Client: This site poses a mixed chemical problem. Much of it is greasy helix surface, which rewards buried oily side chains, but charged and polar groups sit among the grease and need partners of their own. The target is an Abi-like protein from Prevotellaceae, and the stretch shown may be just one of its domains. The binder is a 75-residue minibinder.

Target: MTRPFNKHYSSPRISQYFDLQIKPFESWLTIITLTRNACCHHAHVWNKRNTIRAMIPNTMLRPWITLPTDSLRIYFNLCIIKYFVDVISQNNHMKKNLLDLLAQFPNIDIQAMGFPSNWEQEPIWQN

Starting binder: NLLPYYEDALNIIFSIALLEEIIKKSDDEDKKEKLRSKIESLEEQLDELLEESGDKEVDEFVEYAQRVAKNVASN

Folding the sequences together gives this model.
């Protein structure tokens, strides 16, 4: 007996592994792909649209964000990626790597990138 | 087990996205050029990772998301 026919909705096991419902999971995968494509590799097809927003889950089962955040800024995309990596590797070094890079560019306006004040204290960034 | 491949791919995407934004907002041209070279290296690493997986699930994860993104863009 085969699994469900519809390949467009990835296996429910994968979304459950990330503690996400299928629709938010698919939305967040889209955001990850768009984030990758904005790096000039695949920008030619979808670049006519500037306002694709992630679907926000009603309830989060894992640490997430609590501060008001613009879902169209890069910071929100970084939080989505951090969420996925946290599920896979609990002791990852993503926060440290982010902080090390920002320290090399102390004059960068991270608020323009979407970072809220005190972002380091958000649950998603406290491993 | 494919989880290490997913983790590596996500870390590479995270780094590229962050570096691209820093390049857009930095006025230090020498540092920006180093970052552009790093991005190129990371893109090569991502391509190699997707080939090395040997299991199409990592490729399908990325390709599935790309197909969804293309469908949204065409609407």
């Amino acid at each position: 007996m085969t699994r469900p026919f519809n390949k467009h909705y990835s296996s429910p096991r994968i979304s459950q592994y990330f503690d996400l419902q299928i629709k938010p999971f698919e939305s967040w995968l889209t955001i990850i792909t768009l984030t990758r494509n904005a790096c000039c590799h695949h920008a030619h097809v979808w670049n006519k649209r500037n306002t694709i927003r992630a679907m926000i889950p009603n309830t989060m089962l894992r640490p997430w964000i609590t501060l008001p955040t613009d879902s169209l800024r890069i910071y929100f995309n970084l939080c989505i990626i951090k969420y996925f990596v946290d599920v896979i590797s609990q002791n990852n070094h993503m926060k440290k790597n982010l902080l090390d890079l920002l320290a090399q560019f102390p004059n960068i306006d991270i608020q323009a990138m979407g970072f809220p004040s005190n972002w380091e204290q958000e649950p998603i960034w406290q491993n | 087990n494919l989880l290490p491949y997913y983790e590596d791919a996500l870390n590479i995407i995270f780094s590229i996205a962050l570096l691209e934004e820093i390049i857009k907002k930095s006025d230090d041209e020498d540092k920006k050029e180093k970052l552009r070279s790093k991005i190129e290296s990371l893109e090569e690493q991502l391509d190699e990772l997707l080939e090395e997986s040997g299991d199409k699930e990592v490729d399908e994860f990325v390709e599935y998301a790309q197909r969804v993104a293309k469908n949204v863009a065409s609407n």

Consultant: Everything said here about structure or binding comes from computation; nothing has been measured. The starting design is the first template, and each step is judged against the template of the moment.

Client: Step one combines L10V and I13G in helix 1, V62W in a loop and Q66I in helix 4. Leu10 packs against the target's Ile32, Ile81, Phe84 and Val85, Ile13 against its Arg36, and Gln66 against its Thr33; Val62 has no steady contact. True or false: compared with the template, this set changes predicted binding very little?

Consultant: False; predicted binding deteriorates sharply, and the template stays. The model finds no placement it trusts, so there are no new contacts to read. One plausible factor is lost oily surface: valine is smaller than leucine, and glycine has no side chain at all.

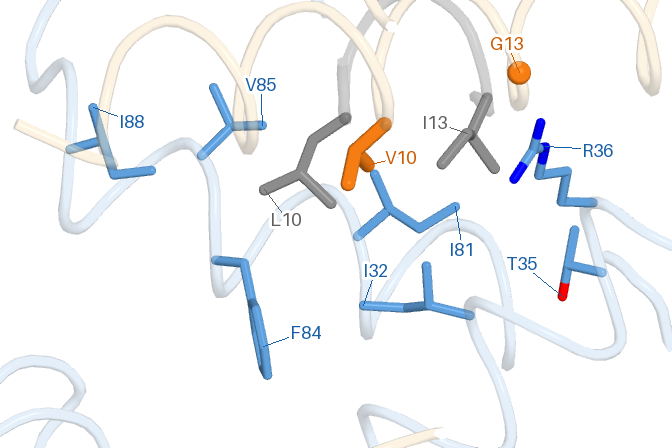
L10V and I13G laid onto the earlier design's pose, with the old side chains gray, the new ones orange and target residues including Ile32, Arg36, Phe84 and Val85 blue. The close-ups each come from a single predicted structure, whose polar contacts are dashed; the text follows the consensus of the predictions, so the two can differ.

Client: Next, E7I and E21S in helix 1, with D47E in helix 2. Glu7 hydrogen-bonds to the target's Ser89, Glu21 packs on its Ile74 and Met113, and Asp47 touches nothing steadily. Which direction does predicted binding move?

Consultant: Downward, so the template is unchanged. The binder settles in a different pose: Ile7 now lies on the target's Ile74 and Met113, Ser21 reaches Ile88, and Glu47 stays idle. Isoleucine's side chain cannot hydrogen-bond, which probably costs the link to Ser89.

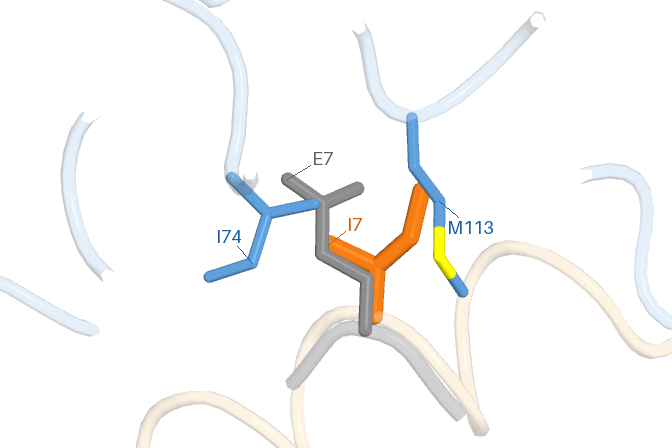
E7I, with the old binder laid onto the new pose, beside the target's Ile74 and Met113.

Client: Step three has E7Q, L18Y and E21V in helix 1 and F61L in helix 3. The template's Glu7 still bonds to Ser89, and Glu21 still covers Ile74 and Met113. Leu18 sits on the target's Leu98 and Leu101, and Phe61 on its Leu29 and Phe84. Would the binder be expected to bind better or worse?

Consultant: Much worse, according to the prediction; none of the four is kept. No reliable pose emerges, so the contacts cannot say which replacement matters most. Glutamine is at least still polar, but it lacks glutamate's charge, which may weaken the pairing with Ser89.

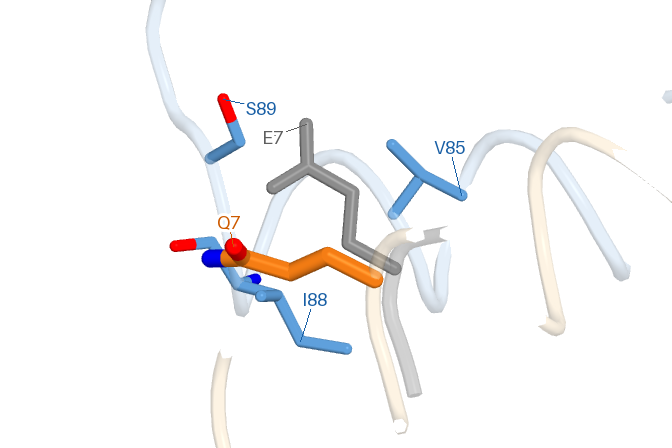
E7Q laid onto the earlier design's pose, near the target's Val85, Ile88 and Ser89.

Client: Now Y6I and I22Y in helix 1, plus L35M in helix 2. Tyr6 only grazes the target's Ile88. Ile22 packs on its Leu101 and Phe105, and Leu35 also rests on Phe105. Does this set disrupt the predicted association?

Consultant: Yes, severely, by the model's reckoning, and the template holds. Its placement of the binder is too uncertain to interpret. Tyrosine is larger than isoleucine and carries a polar hydroxyl, so it may suit the greasy patch at Leu101 and Phe105 poorly.

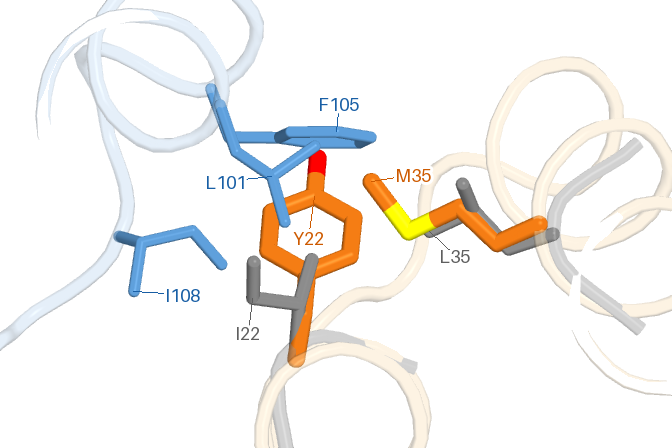
I22Y and L35M laid onto the earlier design's pose, with the target's Leu101, Phe105 and Ile108.

Client: Step five brings F14R in helix 1, L46G in helix 2 and V62T in the loop. Phe14 is buried among the target's Leu78, Ile81, Met94, Leu98 and Trp125. Leu46 packs on Arg36, while Val62 makes no steady contact. Does the set favour predicted binding or disfavour it?

Consultant: It disfavours it strongly, so nothing carries forward. Again the model cannot settle on a pose. The likeliest culprit on chemical grounds is F14R, which would put a positive charge where the target offers mostly oil, though the step does not isolate it.

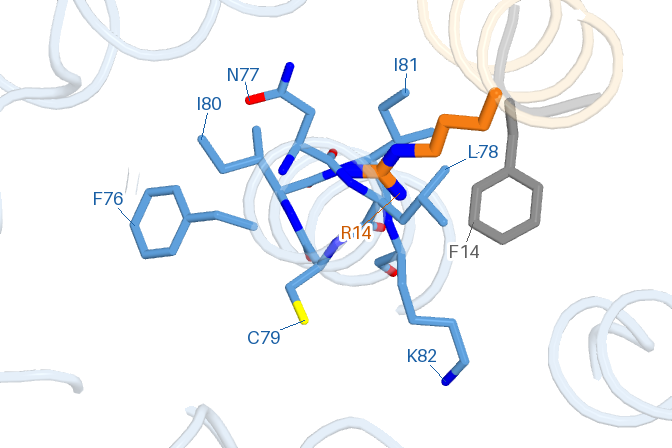
F14R laid onto the earlier design's pose, among target residues including Leu78, Ile80 and Ile81.

Client: Consider E21L in helix 1, E43K in helix 2 and A69S in helix 4. Glu21 lies on the target's Ile74 and Met113, Glu43 brushes Cys39 and His41, and Ala69 packs on Thr33 and Leu34. True or false: predicted binding barely changes?

Consultant: False; it is predicted to fall a long way, and the template remains. Yet Leu21 keeps both partners and adds the target's Trp46, and Ser69 hydrogen-bonds to the backbone of Arg13. Lys43 merely brushes Cys39. The pose shifts, and the binder's Lys25 loses Ala112 and Met113. That loss may contribute, but the contacts do not fully explain so large a drop.

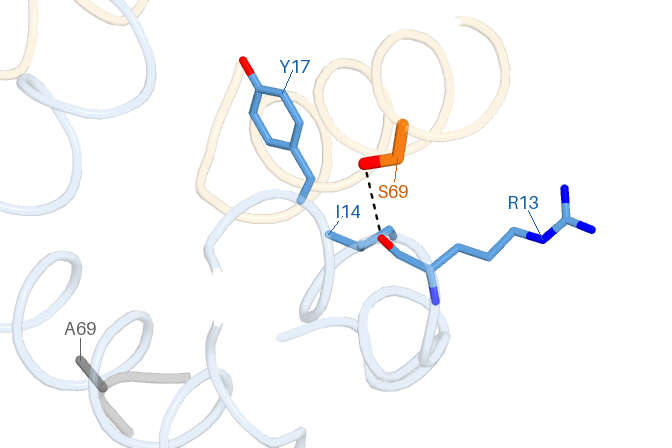
A69S, with the old binder laid onto the new pose, near the target's Arg13, Ile14 and Tyr17.

Client: Three replacements in helix 1: I13R, L18H and E21T. Their template contacts are Ile13 with the target's Arg36, Leu18 with Leu98 and Leu101, and Glu21 with Ile74 and Met113. Which way does predicted binding go?

Consultant: Downward, by a large margin, leaving the template as it was. No dependable pose comes with it. Arginine at 13 would bring a positive charge towards the target's own Arg36, so repulsion is a reasonable suspicion, but only that.

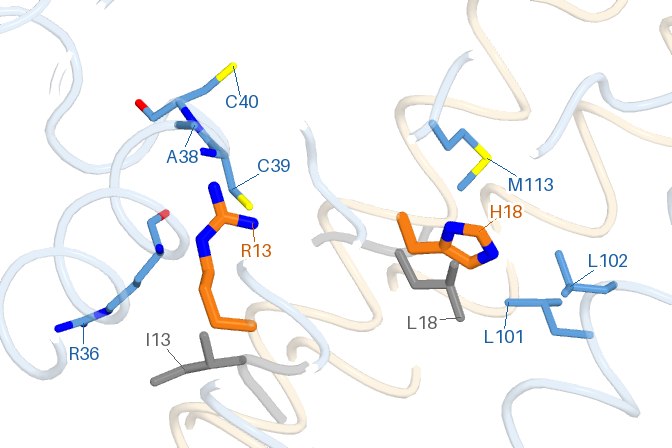
I13R and L18H laid onto the earlier design's pose, with target residues including Arg36, Cys39, Leu101 and Met113.

Client: What about I13W, F14H and L19I, all in helix 1? Ile13 packs on the target's Arg36, Phe14 fills the pocket around Leu78, Ile81, Met94, Leu98 and Trp125, and Leu19 rests on Leu101. Would the binder bind better or worse in the prediction?

Consultant: Worse, and heavily so; the template stands. The pose is again untrustworthy. Histidine is smaller and more polar than phenylalanine, which probably suits that oily pocket badly. The effects of Trp13 and Ile19 cannot be separated from it.

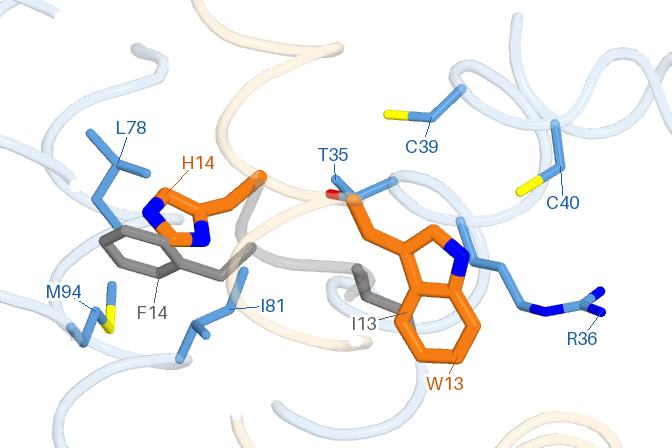
F14H and I13W, with target residues including Arg36, Leu78, Ile81 and Met94.

Client: Step nine has E20K in helix 1, with Y64F and A65P in helix 4. Glu20 just grazes the target's Cys39. Tyr64 hydrogen-bonds to its Glu26 and packs on Leu29. Ala65 also packs on Leu29, and its backbone hydrogen-bonds to Thr33. Does this disrupt the predicted association?

Consultant: No, association is predicted to be promoted, by a clear margin. All three replacements enter the template. Lys20 now hydrogen-bonds to the backbone of the target's Cys39, a plausible source of the gain. Elsewhere contacts are given up: Phe64 has no steady partner, Pro65 only skims Leu29, and the binder's Phe61 leaves Phe84.

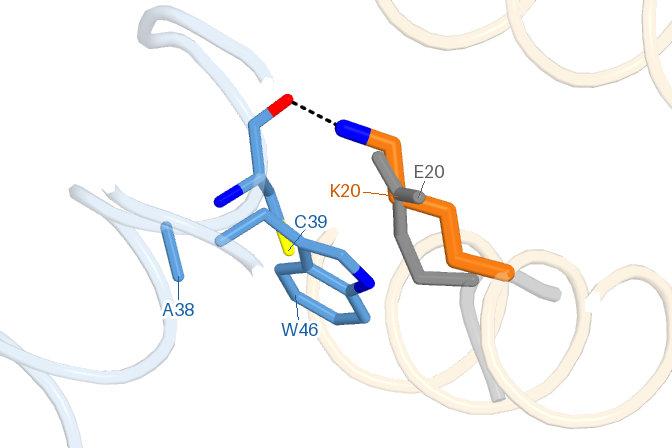
E20K beside the target's Ala38, Cys39 and Trp46.

Client: From that template, Q66E, V68M and V72I, all in helix 4. None of the three old residues holds a steady contact with the target in the current pose. Does the set favour predicted binding or disfavour it?

Consultant: Neither, it seems; the prediction is about level, so the set is not adopted. New contacts do appear: Glu66 hydrogen-bonds to the target's His8, Met68 reaches Phe84, and Ile72 packs on Tyr17, Phe18 and Ile88. Against that, the binder's Glu7 stops packing on Ser89. A trade-off would fit, but the contacts do not prove one.

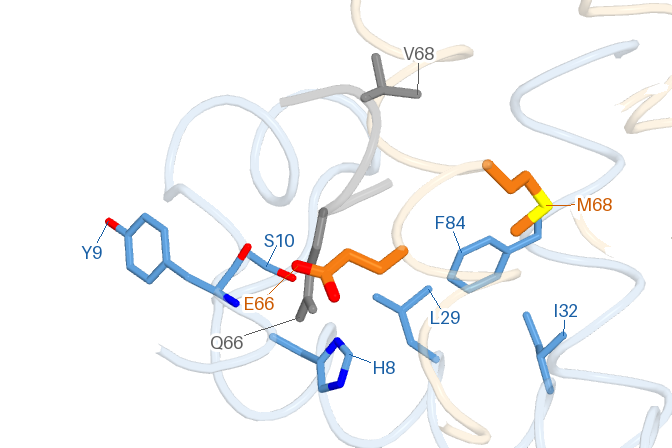
Q66E and V68M, with the old binder laid onto the new pose, near target residues including His8, Tyr9, Leu29 and Phe84.

Client: Next come F14W, A17L and I22Q in helix 1, and D59Y in helix 3. Phe14 is in its pocket of Leu78, Ile81, Met94, Leu98 and Trp125, and Ile22 is on Leu101 and Phe105. Ala17 lightly touches the target's Thr35, Cys39 and Ile74, and Asp59 lightly touches Arg36. True or false: little changes in predicted binding?

Consultant: False; binding is predicted to deteriorate greatly, and the template is kept. The model offers no firm pose. Tryptophan is aromatic like phenylalanine but bigger, and Leu17 is bulkier than alanine, so crowding is a fair guess.

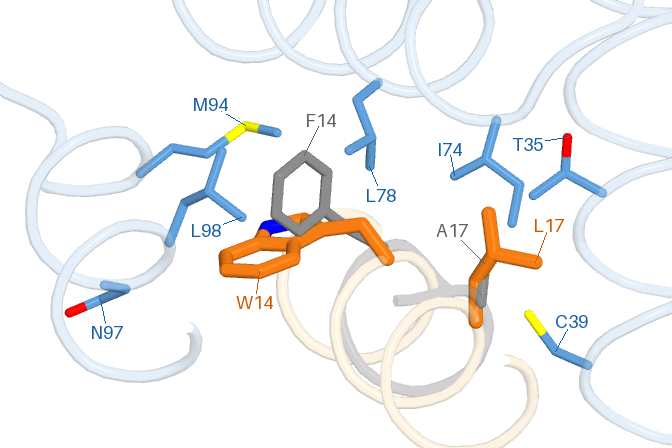
F14W and A17L, with target residues including Thr35, Ile74, Leu78 and Met94.

Client: Suppose A17L returns, with L19Y and I22Y in helix 1 and E43W in helix 2. Ala17 and Glu43 make only light contact, the latter with the target's Cys39. Leu19 packs on Leu101, and Ile22 on Leu101 and Phe105. Which direction does predicted binding take?

Consultant: Steeply downward, so the template does not move. This time there are contacts to inspect. Leu17 packs on the target's Thr35 and Ile74, Tyr19 on Leu101 and Phe105, and Tyr22 on Ile108. Trp43 packs on Cys39 and Cys40 and hydrogen-bonds to the backbone of Cys39. Meanwhile the binder's Leu10 loses Ile32 and Phe14 loses Trp125. The added bulk may disturb those oily contacts, though the size of the fall remains unexplained.

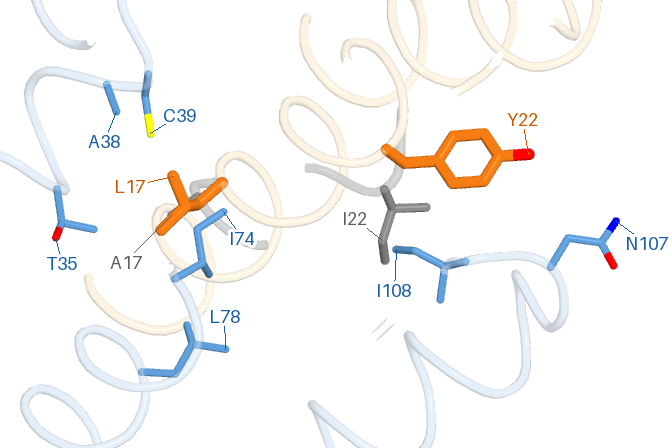
A17L and I22Y, with target residues including Thr35, Cys39, Ile74 and Ile108.

Client: Step thirteen is I16M and L19Y in helix 1, V62N in the loop and V68M in helix 4. Ile16 packs on the target's Cys39 and Leu19 on its Leu101. Val62 skims Thr33, and Val68 has no steady contact. Would the binder be predicted to bind better or worse?

Consultant: Better, by a large margin, and all four replacements join the template. Met16 and Tyr19 keep their predecessors' partners, while Met68 only grazes Phe84 and Ile88. Asn62 packs on Thr33, forms a backbone hydrogen bond to it, and hydrogen-bonds to Asn37. Asparagine's polar side chain can make bonds that valine's cannot, so it is a likely contributor, not a proven one. Pro65 also now packs on Ile32 and Thr33.

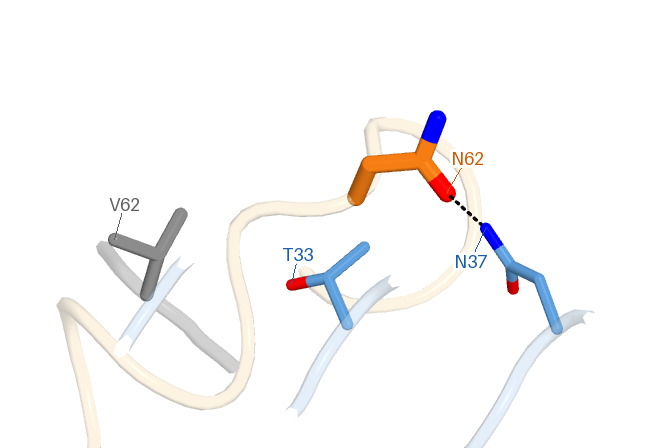
V62N, with the old binder laid onto the new pose, beside the target's Thr33 and Asn37.

Client: On the updated template, L10M and F14M in helix 1, N62K in the loop and E63Q in helix 4. Leu10 packs on the target's Ile32, Phe84 and Val85, and Phe14 on Leu78, Ile81, Met94 and Trp125. Asn62 holds Thr33 and Asn37, and Glu63 forms a salt bridge with Arg3 and packs on Phe5. Does this disrupt the predicted association?

Consultant: Yes, the prediction worsens, and the template stays put. Met10 trades Phe84 for Ile81, and Met14 loses Ile81 and Trp125 while gaining Asn97 and Leu98. Lys62 packs on Thr33 and Trp46 without the earlier hydrogen bonds. Gln63 merely brushes His8 and Tyr9; being neutral, it cannot keep a salt bridge to Arg3, which likely hurts.

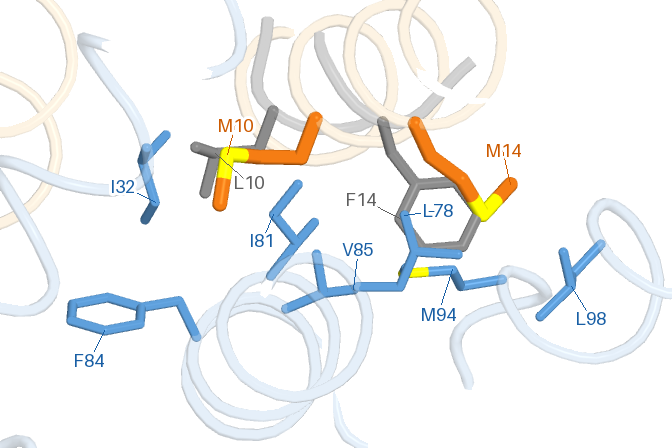
F14M and L10M, with target residues including Ile32, Leu78, Phe84 and Met94.

Client: Now N11Q and Y19L in helix 1, with P65A in helix 4. Asn11 packs on the target's Met94, Tyr19 on Leu101, and Pro65 on Leu29, Ile32 and Thr33. Is predicted binding favoured or disfavoured?

Consultant: Disfavoured, by a plain margin; the template keeps its own residues. Gln11 holds Met94 and adds Val85, and Leu19 stays on Leu101, but Ala65 barely meets Leu29 and Thr33. The pose shifts, and the binder's Asp59 loses a salt bridge with Arg36. Alanine's smaller oily surface may be part of the reason.

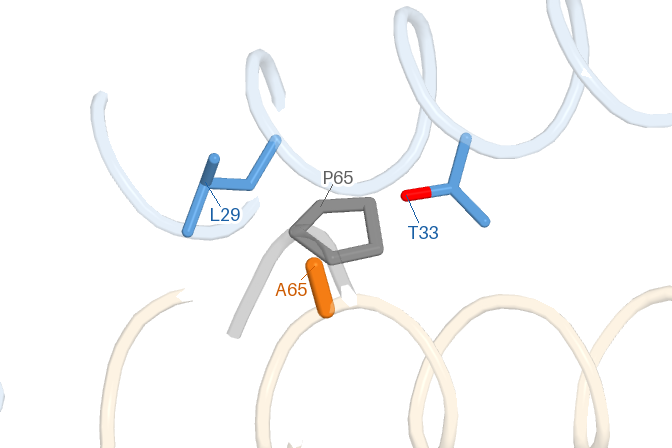
P65A, with the old binder laid onto the new pose, near the target's Leu29 and Thr33.

Client: Step sixteen contains E21M in helix 1, D47N in helix 2, D59S in helix 3 and E63D in helix 4. Glu21 packs on the target's Ile74 and Met113, and Asp47 grazes Arg36. Asp59 forms a salt bridge with Arg36, and Glu63 one with Arg3. True or false: predicted binding hardly changes?

Consultant: False; it is predicted to get worse, and the template persists. Met21 keeps its partners and adds Phe115, and Asn47 still grazes Arg36. Ser59, however, has no steady contact, and Asp63 only brushes Lys7. Losing both salt bridges is the likely cost: serine has no charge, and aspartate is shorter than glutamate.

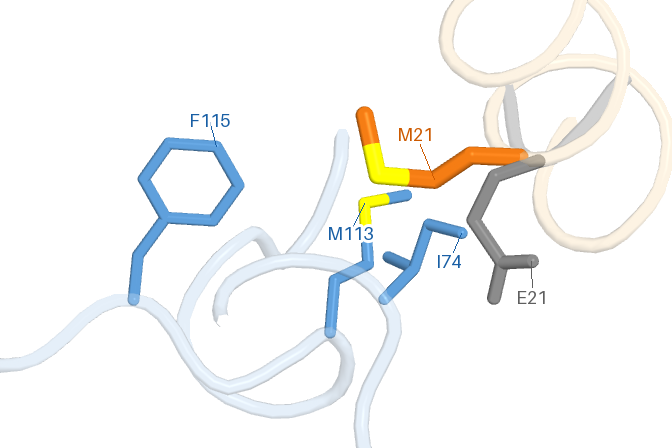
E21M beside the target's Ile74, Met113 and Phe115.

Client: Take L10M and E21F in helix 1, S26Q in the loop after it, and Q66L in helix 4. Leu10 sits on the target's Ile32, Phe84 and Val85, Glu21 on Ile74 and Met113, Ser26 on Phe105, and Gln66 on Tyr9 and Leu29. Which way does predicted binding move?

Consultant: Far downward, with no change to the template. Most direct contacts survive or grow: Met10 adds Ile81, Phe21 adds Ala112, and Leu66 adds Ser10. Gln26 only grazes Phe105, and the binder's Lys25 loses Ala112 and Met113. Those losses look too small to explain the result.

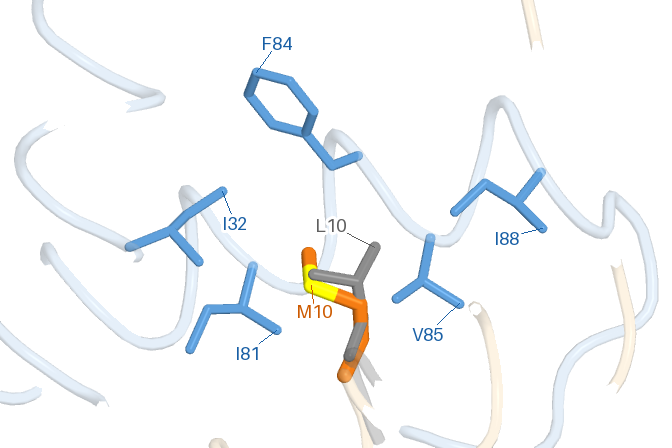
L10M, with target residues including Ile32, Ile81, Phe84 and Val85.

Client: And Y19E and K20Y in helix 1, with D59H in helix 3? Tyr19 packs on the target's Leu101, Lys20 on Cys39, and Asp59 pairs with Arg36 through its salt bridge. Would the binder bind better or worse, as predicted?

Consultant: Worse, apparently, so the template is retained. Glu19 and Tyr20 still pack on Leu101 and Cys39, but His59 has no steady contact. Histidine lacks aspartate's negative charge, so the lost salt bridge to Arg36 is a likely factor.

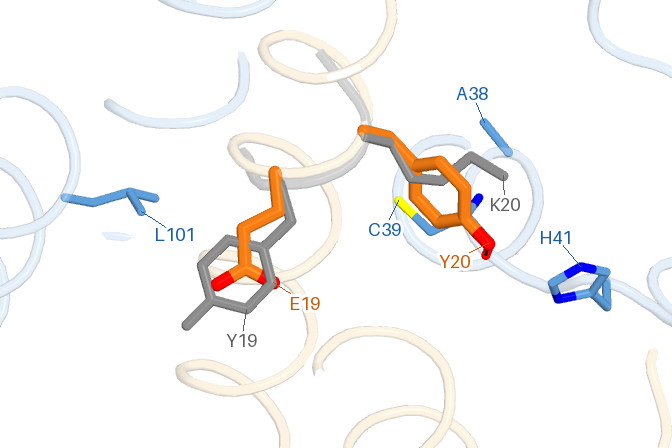
K20Y and Y19E, with the target's Ala38, Cys39, His41 and Leu101.

Client: Which design does that leave in front?

Consultant: The template from step thirteen, predicted to bind far better than the start. It carries I16M, L19Y, E20K, V62N, Y64F, A65P and V68M.

Final binder: NLLPYYEDALNIIFSMALYKEIIKKSDDEDKKEKLRSKIESLEEQLDELLEESGDKEVDEFNEFPQRMAKNVASN

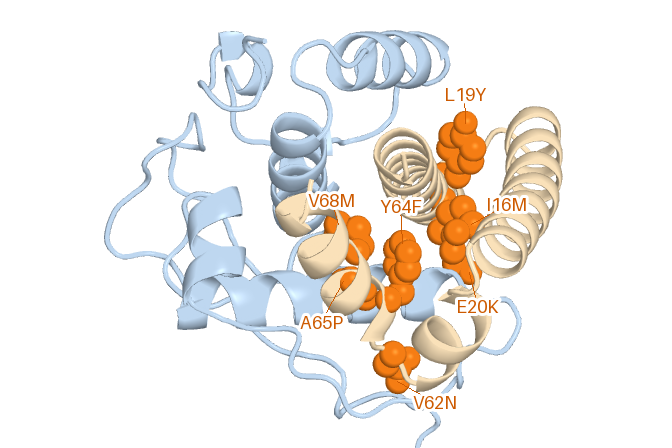
The whole final complex, with the target pale blue, the binder pale orange and the side chains that differ from the start shown as orange spheres.

Client: What does this target want from a binder?

Consultant: Since replacements came in groups, these are leanings the predictions favor, not isolated effects. Helix 1 carries the oily core. Keep Leu10, Ile13, Phe14, Leu18 and Ile22: every set that altered one of them fell. At 14 that covers arginine, histidine, tryptophan and methionine, so neither oiliness nor aromaticity alone suffices. Keep Ala17 small, as both sets with leucine there fell sharply.

Polar partners matter too. Glu7 suits the target's Ser89, and Lys20 can serve Cys39. Glu21 is best left alone, since sets with small, oily or aromatic substitutes all fell, even when contacts grew. Tyr19 belongs to the best design but also appears in a poor set, so its value depends on its company.

On the other side, the predictions favor negative charge at 59 and 63, facing the target's Arg36 and Arg3, with glutamate rather than aspartate at 63. They favor asparagine at 62 for Thr33 and Asn37, and proline at 65 against Leu29, Ile32 and Thr33. At 66, sets with isoleucine or leucine fell, while one with glutamate stayed level. Avoid putting charge into the oily pocket, stripping it from the salt bridges, or assuming that a longer list of contacts means a better prediction.